# Shaping a nanobody against a DUF7768 protein

The target was a bacterial DUF7768 domain-containing protein, possibly one domain of a longer chain. Its binding site comprised helical surfaces and neighbouring loops.

Target sequence: MKLTVIESPYAGDIKKNIEYAKKCVLDCLRRGEAPYASHLFFTQDGLLDDTVPEQRKQGMEAGFAWGEKGAQRAVYIDRGLSSGMMAGIAEAVERGQKVVFRSIEGRDVAEYECLYRTANWTTCEVEHEEALFV

Starting nanobody: QVQLQESGGGSVQAGGSLTLSCAASGYTDGIFAMGWFRQAPGKENEGVAAIYSRRGRITYADSVKGRFTISRDNAKDTVYLRMNSLKPEDTAIYYCASLVIEDSLGRFVKYWGQGTQVTVSS

The predicted pose of the binder on its target:
């Protein structure tokens, strides 16, 4: 069973972002994966507070620890890429951890995959600056 | 904006050495990675070498491993590509590139230098 760290937004419209994250978890489960969503798990009452920088860092580091054990990182793009998601992608690239891009709304992810390959210093035939904007 | 200035290209006999440099200026705080791509006549662009800012990960194309070395200065604004044991197949225009995280825009942005010619004759 493949381990999967979910990247999706949390800050901003928290209620809608939580709803979206649950759909991302279900998508991973339908794929037969073992999903992990730190922003759903650690933001339970009495655990971590994402607005406290040290606690937000703890949650992010937990996700990278799963990556060190071979977990892939699945970036769900339907609500855009937040600064936290961008930081996670960048750190995964620097650590050489696998990143995949997904949409549950049927959006095209090829341009994100292309830019990610470029971030890993490989060539890609599709380059659209607008592909990463939401 | 980030601006990149390459130098160090030229002509050399096979087996020789060259060192390229690339200096970044402008808003360099967001630079995530710097390195080189190359394009030979009639061929696709190829990633050659990169160094990443936060943890110093270094990558090389398989075709240059063991012959090329990427490094950076202490200020992390200048990167160097030392090219040893050069082969005619290394003949190309070498482009410095930087990858910048634009947090306010939620994207990666790539900046290119002007390119410098490297020619390796038999």
């Amino acid at each position: 069973m493949k381990l999967t760290v979910i990247e999706s937004p949390y800050a901003g419209d928290i209620k809608k972002n939580i709803e979206y994250a649950k759909k991302c978890v279900l998508d991973c489960l339908r794929r037969g994966e073992a999903p992990y969503a730190s922003h759903l798990f650690f933001t339970q009452d009495g655990l971590l507070d994402d607005t406290v920088p040290e606690q937000r860092k703890q949650g992010m580091e937990a996700g990278f620890a799963w990556g060190e054990k071979g977990a892939q990182r699945a970036v769900y793009i339907d609500r855009g890429l937040s600064s936290g998601m961008m930081a996670g992608i960048a750190e995964a690239v620097e650590r050489g951890q696998k990143v995949v891009f997904r949409s549950i709304e049927g959006r095209d992810v090829a341009e994100y995959e292309c830019l990610y390959r470029t971030a890993n210093w490989t060539t890609c035939e599709v380059e659209h600056e607008e592909a990463l904007f939401v | 904006q980030v601006q990149l200035q390459e130098s160090g290209g030229g002509s050399v006999q096979a087996g020789g050495s060259l060192t390229l440099s690339c200096a970044a200026s402008g808003y360099t705080d967001g630079i995530f990675a710097m390195g080189w791509f190359r394009q030979a006549p009639g061929k696709e662009n190829e990633g050659v070498a990169a160094i990443y800012s936060r943890r110093g990960r270094i990558t090389y194309a398989d075709s240059v491993k063991g012959r090329f070395t990427i490094s950076r200065d202490n200020a992390k604004d200048t990167v160097y590509l030392r090219m040893n044991s050069l082969k005619p197949e290394d003949t190309a225009i070498y482009y410095c590139a930087s990858l910048v995280i634009e947090d306010s825009l939620g994207r990666f942005v790539k900046y290119w230098g002007q390119g410098t010619q490297v020619t390796v004759s038999s």

Numbering runs sequentially along each chain, without an antibody scheme. All structures and binding outcomes were computed, with no experimental measurements behind them.

Initially, the binder's CDR1 and CDR2 met the target helix bearing V93 and E94, while CDR3 reached target M86, T118 and A119. The backbones of binder framework residues W36 and A49 hydrogen-bonded to target W121. Each candidate was made from, and compared with, the best design so far, called the template.

## 1. D103->F + L105->G

In CDR3, D103 only grazed target S83 and M86, and L105 had no stable contact. The variant's predicted grip tightened, and it became the template. F103 packed against target S83, M86 and A87, while G105 stayed uninvolved. An aromatic ring probably suited this largely nonpolar patch better than a carboxylate, although neither mutation was tested alone.

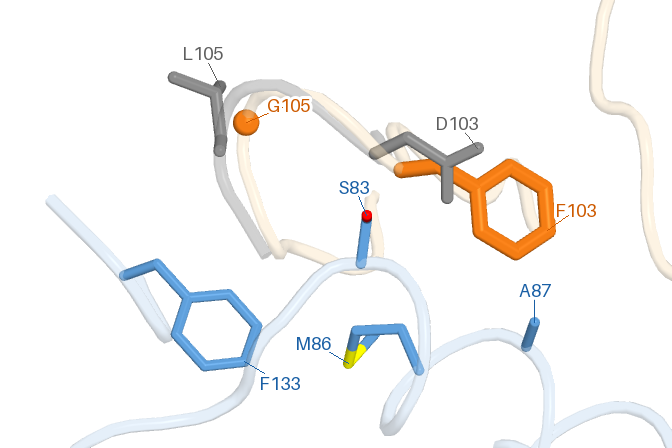
D103->F + L105->G near target S83, M86 and A87, with old side chains gray, new ones orange and target residues blue. The close-ups each come from a single predicted structure, whose polar contacts are dashed; the description keeps to bonds found in a majority of the models.

## 2. A33->F + S53->A + F103->I + F108->L

A33 in CDR1 rested on target W121, and S53 in CDR2 brushed target E94. F103 and F108 shared target M86, with F108 also covering target L115 and A119. For predicted binding, the combination was strongly detrimental. No reliable pose emerged, but crowding at target W121 and the loss of two CDR3 rings were plausible causes.

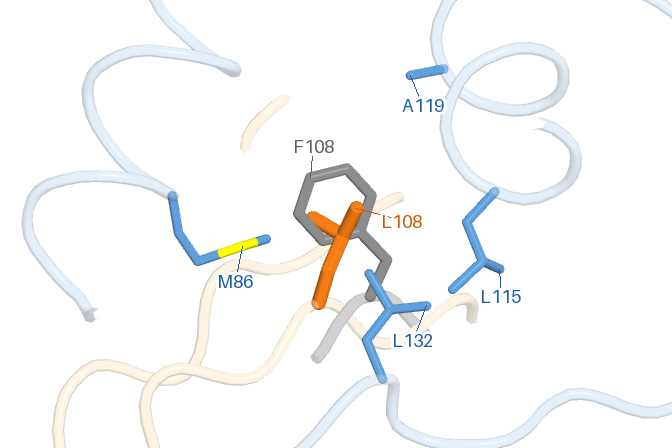
F108->L beside target M86, L115 and A119.

## 3. R57->Y + G106->I + R107->F + F108->W

R57 in CDR2 hydrogen-bonded to the target's N120 and V93 backbone. G106 and R107 skimmed target M86, against which F108 packed. The mutations severely compromised predicted affinity. The binder could not be placed confidently; perhaps tyrosine failed to replace arginine's bonds, or CDR3 had grown too bulky.

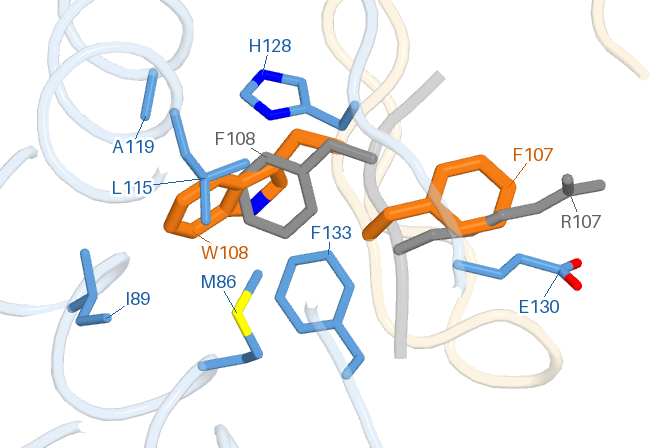
R107->F + F108->W near target M86, I89, L115 and F133.

## 4. F32->W + T59->V

F32 in CDR1 lay against target A90, V93 and E94, while T59 in CDR2 grazed target W121. Per the model, binding moved neither clearly up nor down, and the template was retained. W32 added packing with target A119 and a hydrogen bond to target E94, but binder R57 lost its bond to target N120. Gains and losses may have cancelled.

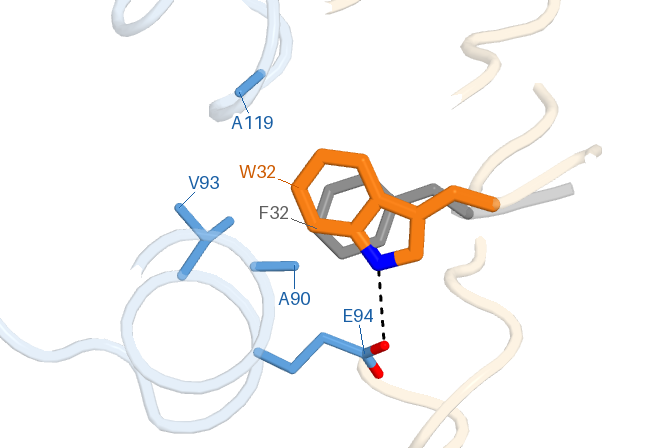
F32->W beside target A90, V93, E94 and A119.

## 5. F32->L + Y52->K + S53->E + F108->L

F32 and CDR2's Y52 both covered target V93 and E94, and Y52 hydrogen-bonded to the target's A119 backbone. S53 lay near target E94, and F108 against target M86. Per the model, these mutations greatly lowered affinity. No dependable pose was found, though removing three aromatic rings probably sacrificed much packing.

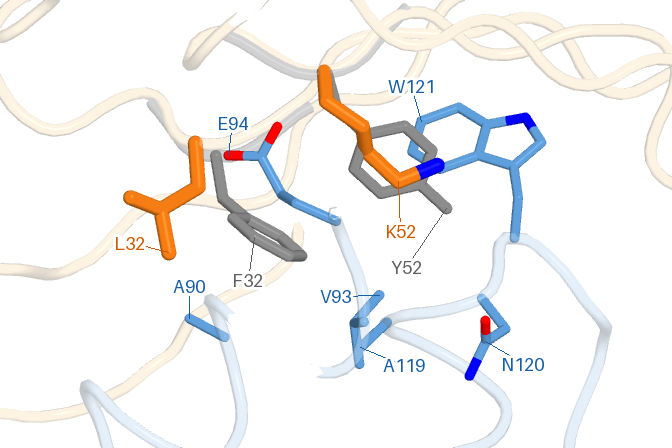
F32->L + Y52->K overlaid on the template's pose, near target V93, E94 and A119.

## 6. G56->M + L99->Y

G56 in CDR2 scarcely reached target E94, and L99 in CDR3 sat against target T118 and A119. Of the two designs, the better predicted binder was the template, by far. Y99 kept both partners, M56 made no lasting contact, and binder F108 lost target A119. These modest changes hardly explained the drop; the CDR2 turn may have needed glycine's flexibility.

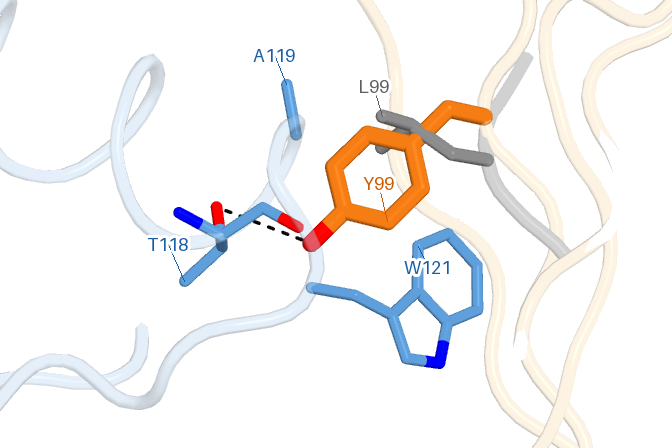
L99->Y beside target T118, A119 and W121.

## 7. Y52->H + R54->K + G56->R + S98->F

Y52 spanned target V93, E94 and A119, and its CDR2 neighbour R54 formed a salt bridge with target E91. G56 and S98 lightly touched target E94 and W121, respectively. The modelled grip loosened sharply. Without a trustworthy pose, disruption of CDR2's closely spaced polar contacts was only one possible explanation.

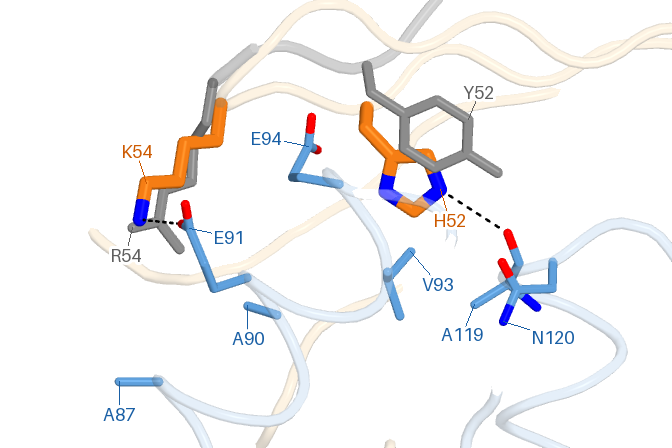
Y52->H + R54->K near target E91, V93, E94 and A119.

## 8. R55->S + T59->R + L99->R + R107->Y

R55 in CDR2 formed a salt bridge with target E91 and lay along target E94 and R95. L99 met target T118 and A119, while T59 and R107 made only glancing contacts. For binding, the set was predicted to be highly detrimental. The pose was uncertain, but serine could not preserve the salt bridge, and R99 may have buried a charge.

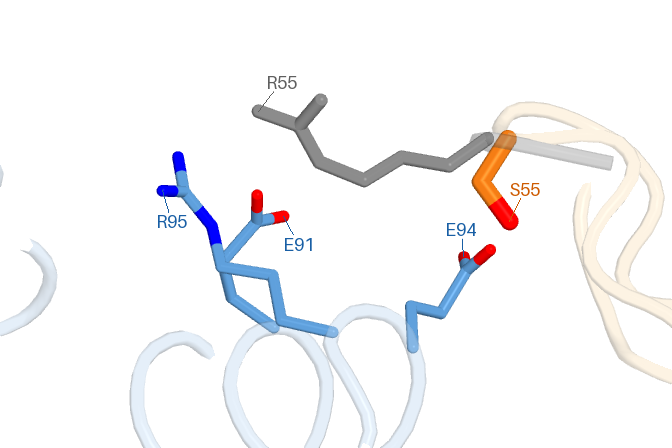
R55->S overlaid on the template's pose, near target E91, E94 and R95.

## 9. Y52->K + R55->K

Y52 bonded to the target's A119 backbone, R55 paired with target E91, and both leaned on target E94. The mutations badly compromised computed affinity, leaving no convincing pose. Since lysine preserved the charge at position 55, the loss probably involved tyrosine's ring and hydroxyl, arginine's hydrogen-bonding geometry, or both.

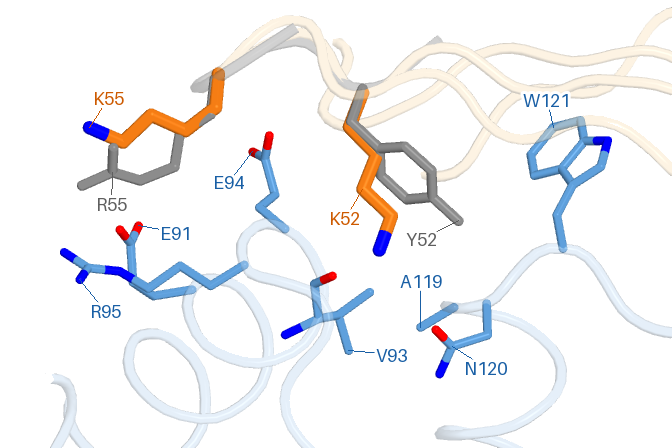
Y52->K + R55->K overlaid on the template's pose, near target E91, E94 and A119.

## 10. F32->W + I58->T + T59->V + E102->D

F32 covered target A90, V93 and E94, and T59 brushed target W121. I58 in CDR2 and E102 in CDR3 had no regular partners. Per the model, binding moved upward, and this candidate became the template.

W32 again reached target A119 and hydrogen-bonded to target E94. Only I58->T + E102->D distinguished this design from candidate 4, yet neither new residue engaged the target. The contacts therefore left the gain unexplained, although an effect on loop shape was possible.

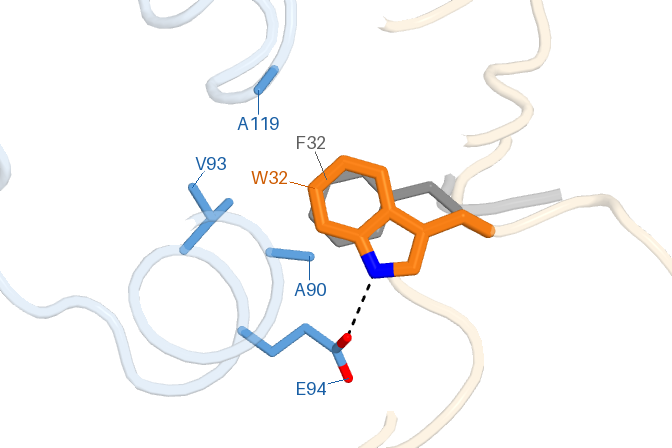
F32->W beside target A90, V93, E94 and A119.

## 11. A33->F + L99->F + F103->I + G106->Y

A33 now only grazed target W121, while L99 packed against target T118 and W121. F103 covered target S83, M86 and A87, and G106 skimmed target L81, M86 and L115. The model indicated much lower affinity and gave no reliable pose. Three new rings may have overfilled the interface, and isoleucine may have replaced F103 poorly.

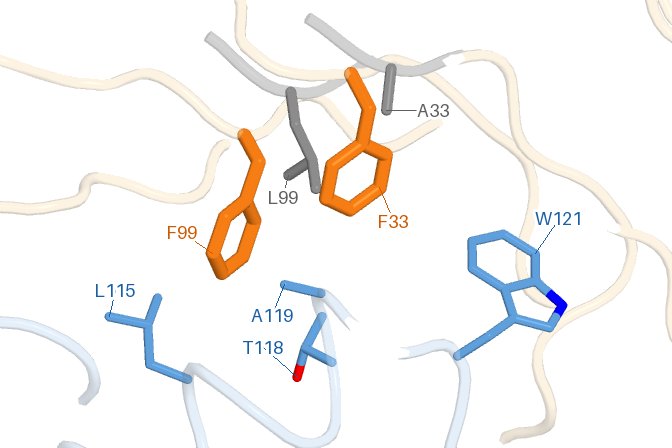
A33->F + L99->F near target T118, A119 and W121.

## 12. W32->E + G35->E

In CDR1, W32 lay across the target helix and bonded to its E94, while G35 just reached target W121. Between template and variant, the template was by far the better predicted binder. The pose was unresolved, but the carboxylates plausibly repelled target E94 and suited the ring of target W121 poorly.

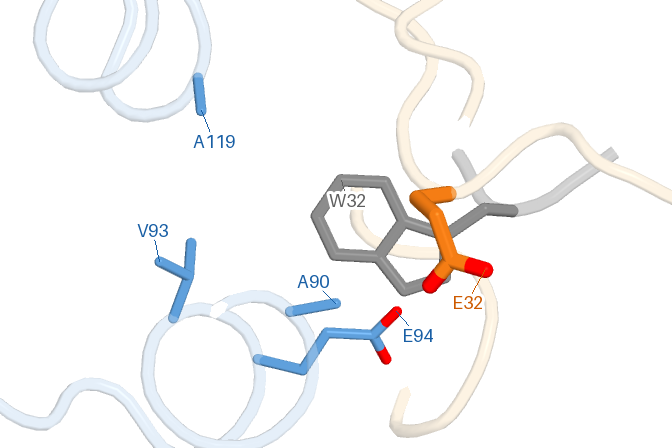
W32->E beside target A90, V93, E94 and A119.

## 13. M34->Y + G35->I + L99->T + G106->I

M34 and G35 lightly touched target W121, L99 packed against it, and G106 hovered near target M86. The predicted grip loosened greatly. I35 gained packing with target W121, and I106 with target L81, S82, S83 and M86. However, T99 made little contact, and binder W36 and A49 lost their backbone bonds to target W121. The added packing apparently could not offset those losses.

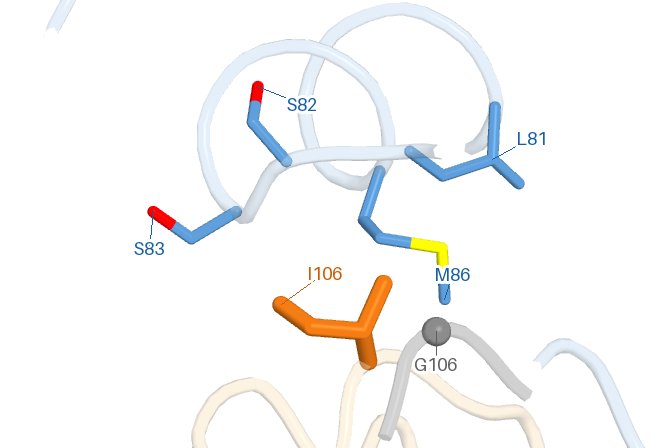
G106->I beside target L81, S82, S83 and M86.

## 14. G106->R + K110->R

In CDR3, G106 skimmed target L81, M86 and L115, and K110 grazed target T118. For modelled binding, the pair was strongly detrimental. R110 hydrogen-bonded to the target's T118 backbone and R106 merely brushed target M86, while binder W32 lost its bond and packing with target E94. A local gain may have disturbed the fit elsewhere.

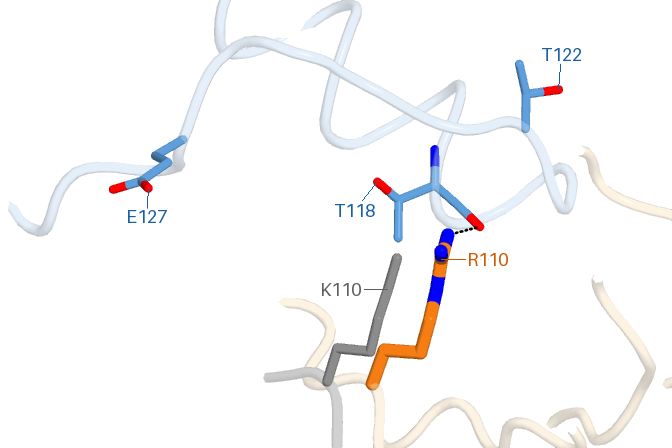
K110->R near target T118, T122 and E127.

## 15. S53->L

S53 in CDR2 had no persistent target contact in this template. The mutation boosted predicted affinity and was carried forward. L53 made no stable contact either, so the interface offered no direct explanation. Leucine may have steadied the loop presenting binder Y52, R54 and R55.

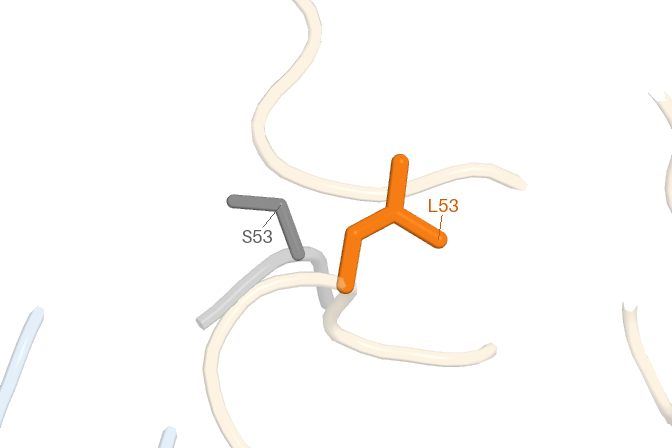
S53->L, with no target residue close enough to be drawn.

## 16. R54->E + A97->V

R54 now formed a salt bridge with target E94, and A97 in CDR3 sat against target W121. Per the model, binding moved steeply downward from the template. No credible pose remained. Charge reversal probably turned attraction into repulsion, and valine may have crowded target W121.

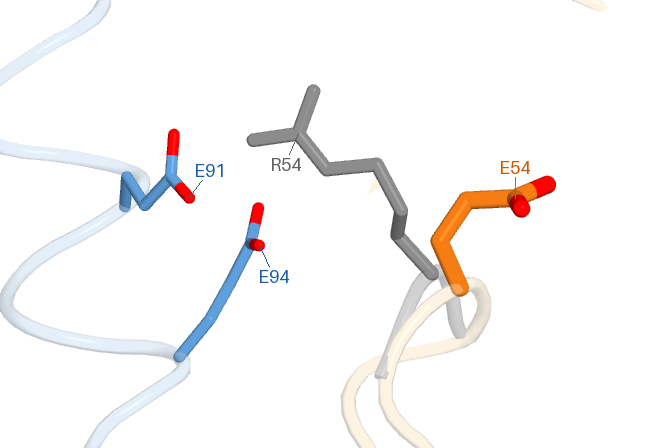
R54->E overlaid on the template's pose, near target E91 and E94.

## 17. W32->F + F103->V

W32 contacted target A90, V93, E94 and A119, while F103 covered target S83, M86 and A87. The pair was predicted to lower affinity greatly. F32 lacked the contact with target A119 and the bond to target E94, and V103 retained only target S83. Because exchanging the rings at position 32 had seemed neutral in candidate 4, the shorter side chain at 103 was the likelier cause, though it was not isolated.

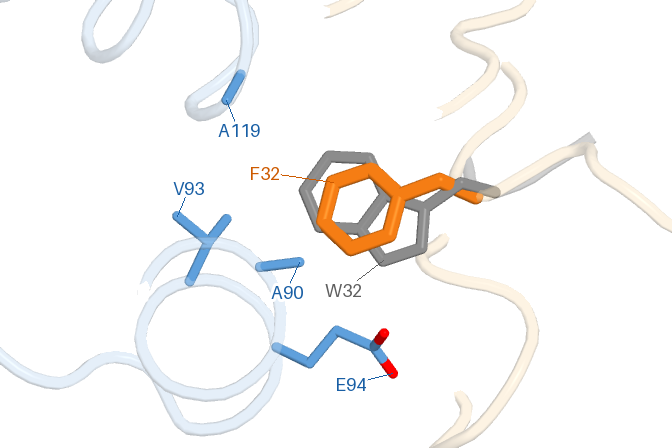
W32->F beside target A90, V93, E94 and A119.

## The resulting design and its lessons

Candidate 15 was the best overall, with predicted binding far better than that of the starting nanobody. It carried F32->W + S53->L + I58->T + T59->V + E102->D + D103->F + L105->G.

Final sequence: QVQLQESGGGSVQAGGSLTLSCAASGYTDGIWAMGWFRQAPGKENEGVAAIYLRRGRTVYADSVKGRFTISRDNAKDTVYLRMNSLKPEDTAIYYCASLVIDFSGGRFVKYWGQGTQVTVSS

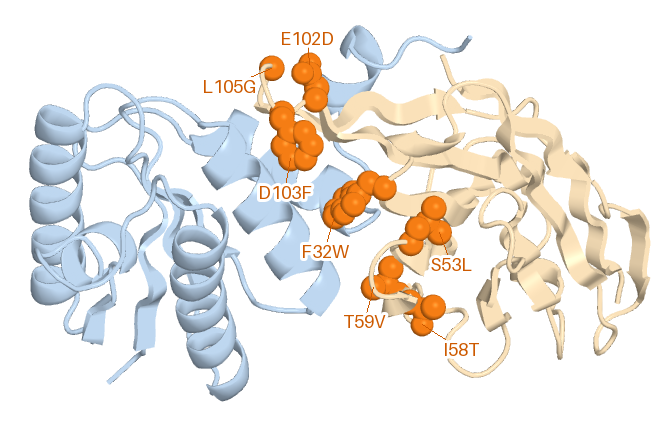
The final complex, with the target pale blue, the binder pale orange and side chains that differ from the start as orange spheres.

The predictions favored aromatic binder residues on the target's helices: W32 and Y52 over target V93 and E94, and F103 and F108 around target M86. They also favored keeping the CDR2 arginines, with R54 and R55 facing the target's acidic E94 and E91, and R57 bonding to its V93 backbone. Around target W121, the preferred binder kept small residues at 33, 35, 50 and 97, leucine at 99, and the backbone bonds from W36 and A49. Leucine at binder position 53 appeared to help indirectly.

The predictions disfavored acidic residues facing target E94, extra bulk around target W121, loss of the contacting rings, and replacement of binder G56 or G106. These cautions came from combined mutations, so they pointed to sensitive regions more firmly than to individual residues.